A review of nanobody variants against the UPF0235 protein DAMO_2978

The starting design is a 116-residue nanobody modelled against helices and an adjoining loop of the UPF0235 protein DAMO_2978. All structures and binding effects here are computed predictions, not experimental measurements.

Target sequence: MILVRQEGAAASFRVRLQPKASREAIDGEVDGVLRLRVNAPPVEGQANDACLRLLAKTLDLPISRLGIVAGQQARVKTIRVTDASADLLRTALNNLLEHPHD

Starting design: EVQLVESGGGLVQPGRSLTLSCAASGFTVRHNHAGWYRQAPGKQRELVAAIIFGITEYADSVKGRFTISRDNAKNSIYLQMNSLRPEDTALYYCAAFRNSDGSNYWGQGTQVTVSS

Numbering runs sequentially along each chain and follows no antibody scheme. The binder's CDR2 loop supplies a hydrophobic cluster: F53 lies among target L59, L61, A84, L88, L89 and A92, while I52 meets target L88 and I55 meets target A92 and L96. In CDR1, H31 rests against the target's D60, L61 and P62 loop and hydrogen-bonds to the backbone and side chain of D60. Binder framework residue R70 forms a salt bridge with the same aspartate.

The first variant makes the CDR3 swap D101G, and predicted binding is stronger. The aspartate has no stable contact and the glycine only grazes target S85, but nearby binder N99 gains a hydrogen bond and close contact with target D83, plus a backbone-to-backbone hydrogen bond with S85. Glycine's flexibility, or the removal of negative charge, may let the loop settle there. This becomes the best design so far.

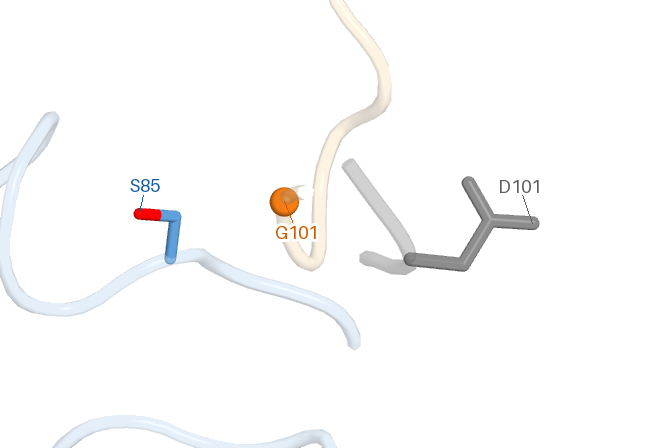
D101G near target S85, with the old binder laid onto the new pose, the old side chain in gray, the new residue in orange and the target in blue. Here and below, any dashes link polar atoms that lie close in one sampled model; the text goes by what most predictions agree on, which may be fewer bonds.

With H31F and F53Y added, predicted binding is far weaker, and the binder has no reliable placement. Phenylalanine lacks histidine's side-chain hydrogen bonding to target D60, and tyrosine brings a hydroxyl toward the target's leucines. Either could be responsible, and neither is kept.

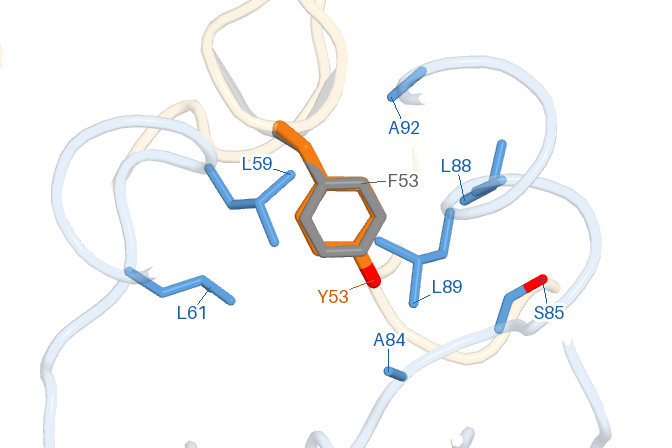
F53Y with target L59, L61, A84, S85, L88, L89 and A92.

R30N, in CDR1, makes predicted binding much weaker and leaves the pose uncertain. The arginine only brushes target D60, so direct contact explains little. Its positive charge may help at a distance, which neutral asparagine cannot do.

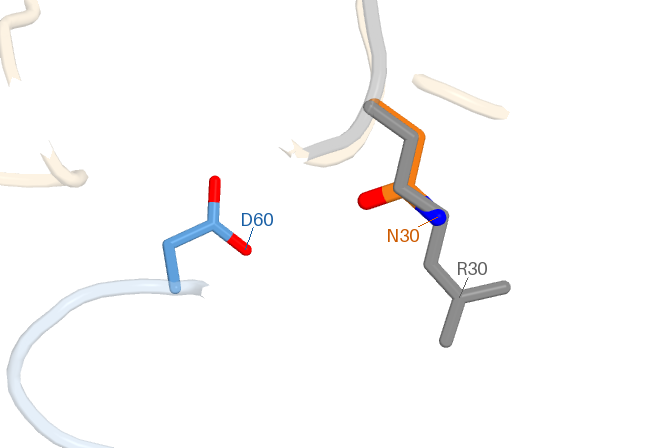
R30N beside target D60.

At the same position, R30D also gives far weaker predicted binding. The aspartate puts a negative charge close to target D60, and binder H31 loses its backbone hydrogen bond to that residue. Repulsion plausibly adds to the cost of removing the positive charge. R30 stays.

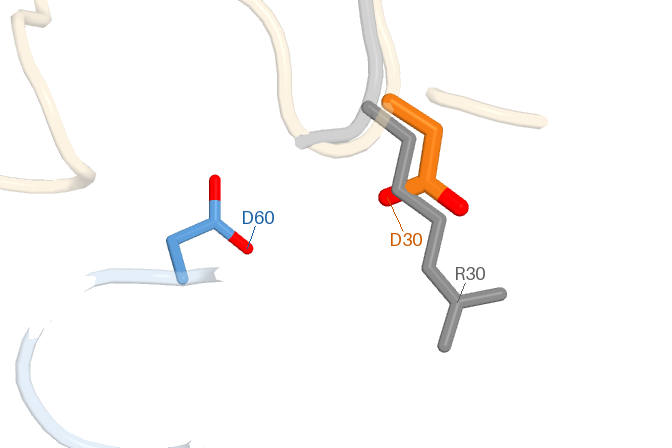
R30D beside target D60.

For F53Y paired with G101E, predicted binding is weaker than for the best design so far. The tyrosine meets the same hydrophobic target residues as the phenylalanine, though burying a hydroxyl may carry a cost. The glutamate finds no lasting partner, and binder N99 loses its hydrogen bond and close contact with target D83. This fits the idea that an acidic residue at 101 unsettles CDR3, but the effects cannot be separated, and both swaps are dropped.

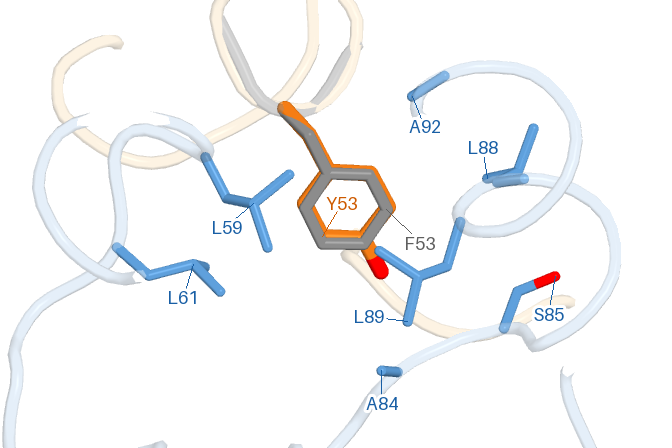
F53Y among target L59, L61, A84, S85, L88, L89 and A92.

Combining R30G, G54K and N99D leaves predicted binding far weaker, with no dependable pose. The variant removes the arginine near target D60, puts a long lysine where glycine skims target L59 and D60, and makes the hydrogen-bond partner of target D83 acidic. Lost attraction, crowding and repulsion are all possible causes, and the variant is set aside.

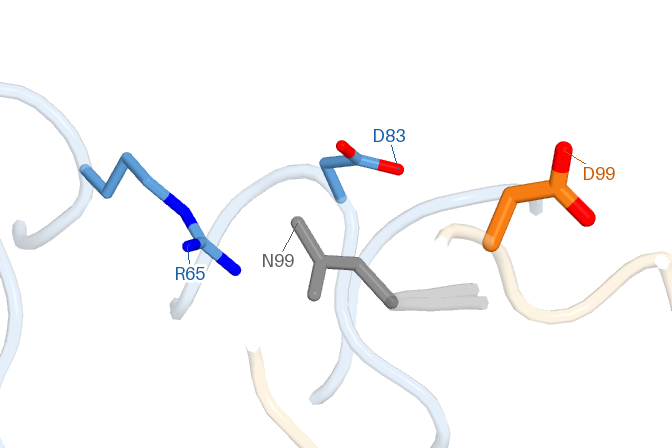
N99D with target R65 and D83, the variant laid onto the earlier design's pose.

With H31S alone, predicted binding is much weaker, and the model cannot settle on a pose. Serine can hydrogen-bond, but it is probably too short to cover target D60, L61 and P62 as the histidine ring does. The swap is discarded.

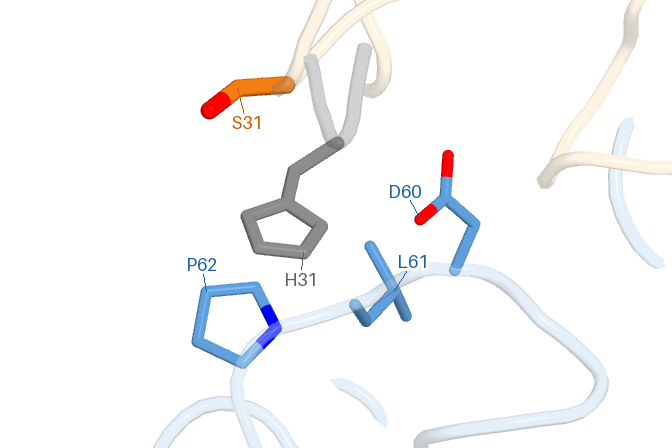
H31S with target D60, L61 and P62.

The CDR3 swap S100R gives weaker predicted binding. Serine lightly touches target A9, D83, A84 and S85, whereas arginine lies against D83. The charges look complementary, but binder N99 loses its backbone hydrogen bond with target S85, suggesting that the larger side chain shifts the loop. S100 is retained.

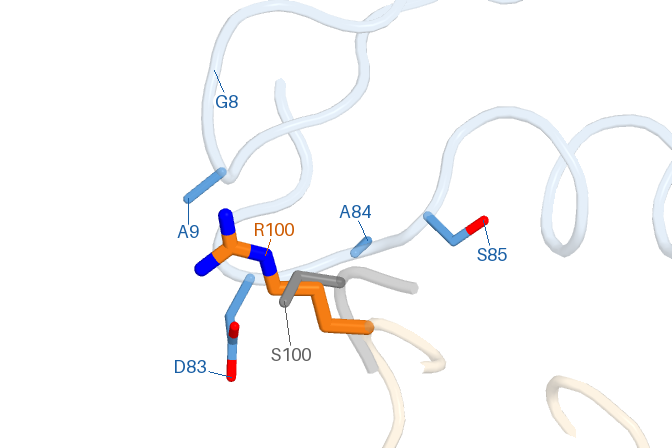
S100R with target G8, A9, D83, A84 and S85.

When N99Y, S100N and G101T come together, predicted binding is far weaker, and no trustworthy pose emerges. Tyrosine replaces the amide that bonds to target D83, and both small neighbours grow. The loop may no longer fit along target D83 to S85, although no single swap can be blamed. None is carried forward.

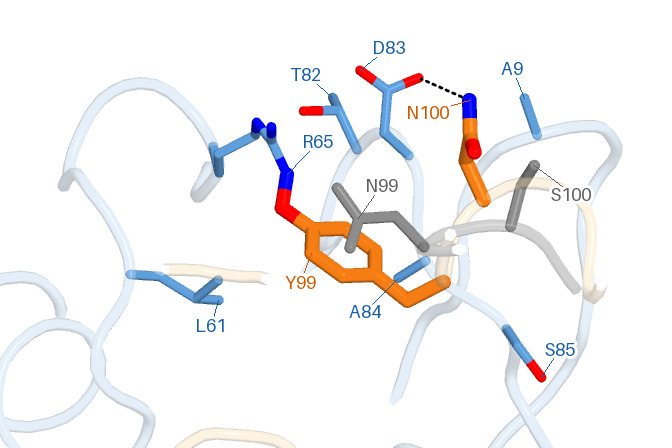
N99Y and S100N with target A9, L61, R65, T82, D83, A84 and S85.

The next variant pairs A34M in CDR1 with E57I in CDR2, and predicted binding is stronger. The glutamate only skims target T91 and N95, whereas the isoleucine sits against N95, which binder I55 now reaches too. An uncharged, branched side chain may lie more comfortably along this helix. Binder position 34 makes no consistent target contact before or after, but an indirect effect through the nanobody's fold remains possible. Both swaps join D101G in the best design so far.

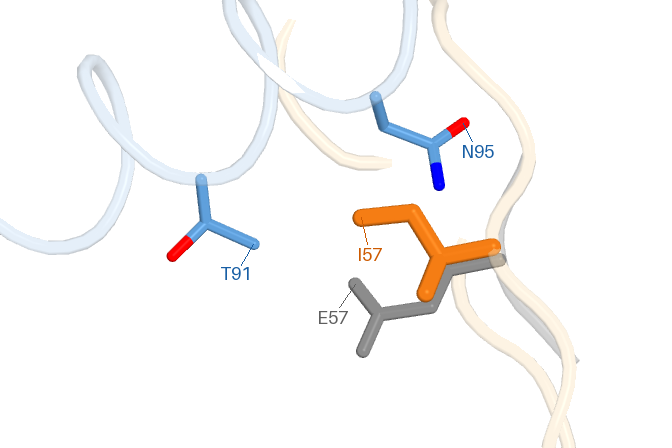
E57I with target T91 and N95.

On that background, I52M makes predicted binding weaker and is not kept. Methionine still meets target L88, but binder I55 loses contact with target N95. The flexible, unbranched side chain may support CDR2 less well.

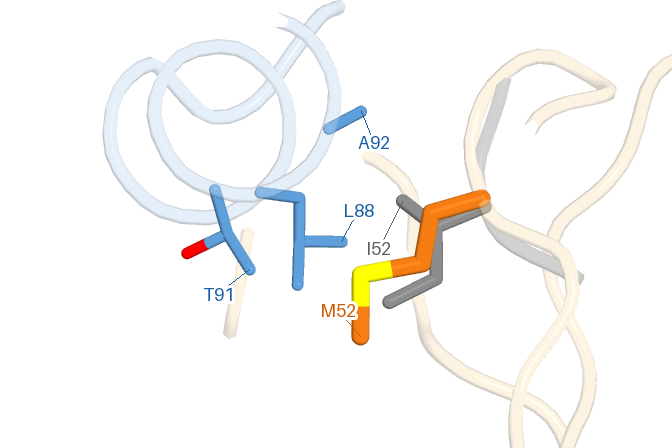
I52M with target L88, T91 and A92.

Swapping in I52V and F53W together yields far weaker predicted binding and an unresolved placement. Valine offers less surface to target L88, and tryptophan may be too bulky for the leucine-lined space that phenylalanine occupies. Their separate effects are unknown, and both are dropped.

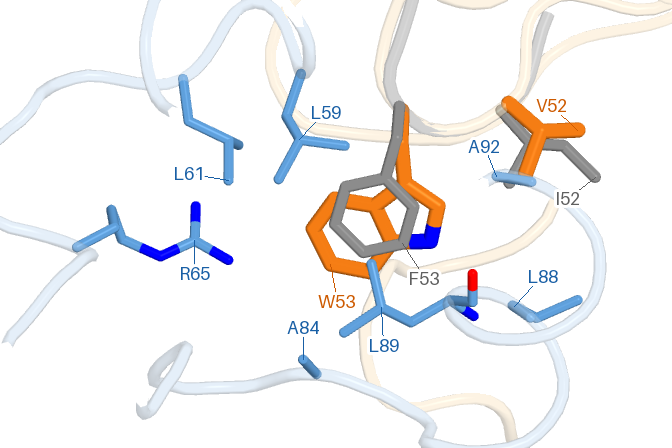
F53W and I52V with target L59, L61, R65, A84, L88, L89 and A92.

For F53M, I55H and F97Y, predicted binding is again much weaker than for the best design so far, and the new contacts cannot be read reliably. The variant removes the central aromatic ring, puts a polar ring where isoleucine meets target A92, N95 and L96, and adds a hydroxyl to a CDR3 residue that touches target L88. Any of these could erode the hydrophobic fit.

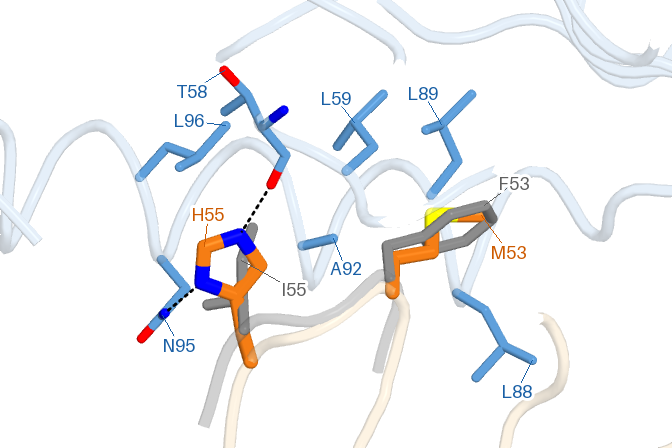
F53M and I55H with target T58, L59, L88, L89, A92, N95 and L96.

I55F on its own makes predicted binding far weaker. The ring still meets target A92 and L96, but neither it nor binder I57 keeps contact with target N95. Shape appears to matter here as well as hydrophobicity, though these modest contact changes may not fully explain so large a loss. I55 stays.

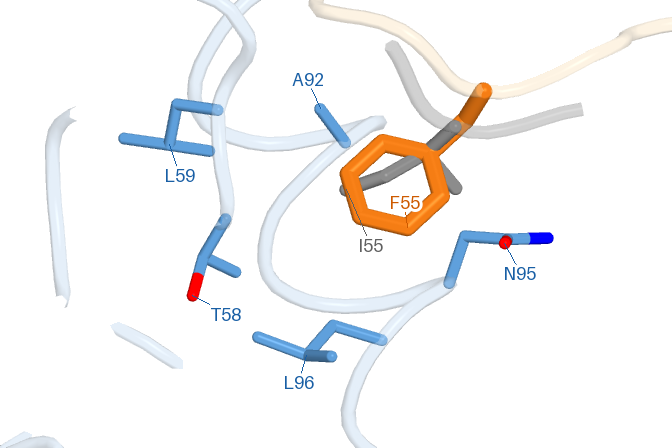
I55F with target T58, L59, A92, N95 and L96.

With H31Y, I52L and F97I together, predicted binding is stronger. Tyrosine covers target D60, L61 and P62 without histidine's hydrogen bonds, so those bonds appear dispensable in this setting. Leucine keeps target L88 and adds T91, while isoleucine at 97 still meets L88. Elsewhere, binder F53 gains contact with target A84, and binder I55 loses target N95. A closer hydrophobic fit may outweigh the losses, but no swap can take the credit alone. All three enter the best design so far.

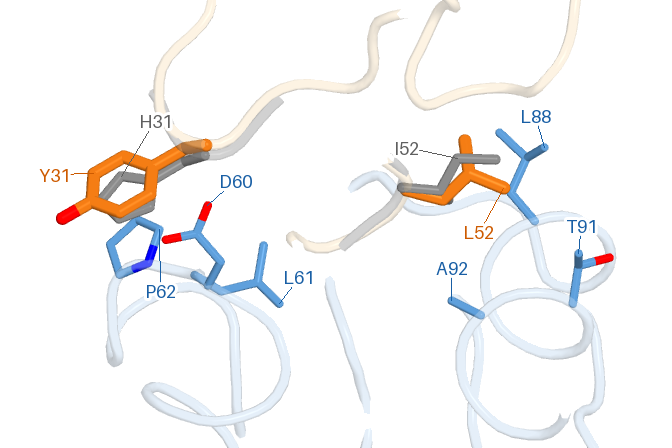
H31Y and I52L with target D60, L61, P62, L88, T91 and A92.

Adding H33P, I57V and N99S gives far weaker predicted binding. Proline rests against target L88, which histidine only grazes, valine keeps target N95, and binder Y31 gains a backbone hydrogen bond to target R65. Serine, however, loses asparagine's hydrogen bonds to target D83 and S85, retaining only a faint touch on S85. That loss is a plausible cause, though proline could also strain the binder's backbone. The swaps are not kept.

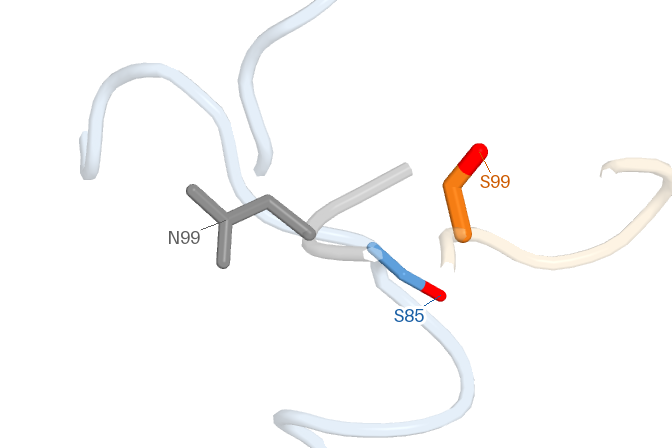
N99S near target S85, with the old binder laid onto the new pose.

The best design overall carries H31Y, A34M, I52L, E57I, F97I and D101G. Its predicted binding is far stronger than the starting design's, and its interface is modelled with confidence.

Final design: EVQLVESGGGLVQPGRSLTLSCAASGFTVRYNHMGWYRQAPGKQRELVAAILFGITIYADSVKGRFTISRDNAKNSIYLQMNSLRPEDTALYYCAAIRNSGGSNYWGQGTQVTVSS

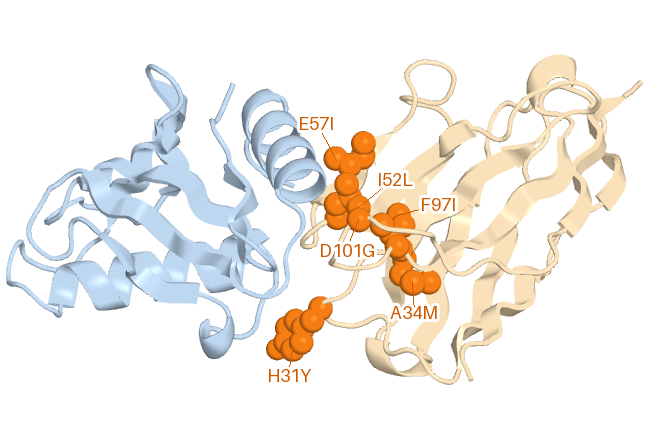
The whole final complex, with the target in pale blue, the binder in pale orange and the side chains that differ from the start as orange spheres.

Against this target, the predictions favor a closely fitted hydrophobic centre. Binder F53 sits among target L59, L61, A84, L88, L89 and A92, supported by branched aliphatic side chains: L52 and I97 on target L88, I55 on target A92 and L96, and I57 on target N95. At the target's D60 loop, they favor a histidine or tyrosine ring at binder position 31 and arginine at 30, alongside the salt bridge from binder R70, which no variant tests. At target D83 and S85, they favor hydrogen bonds from binder N99, followed by a small serine and glycine.

The predictions argue against acidic residues at binder positions 30 and 101, asparagine at 30, serine at 31, methionine at 52, phenylalanine at 55 and arginine at 100. Every variant that replaces binder F53 or N99 also has weaker predicted binding, always with other swaps present, so keeping both is the cautious choice.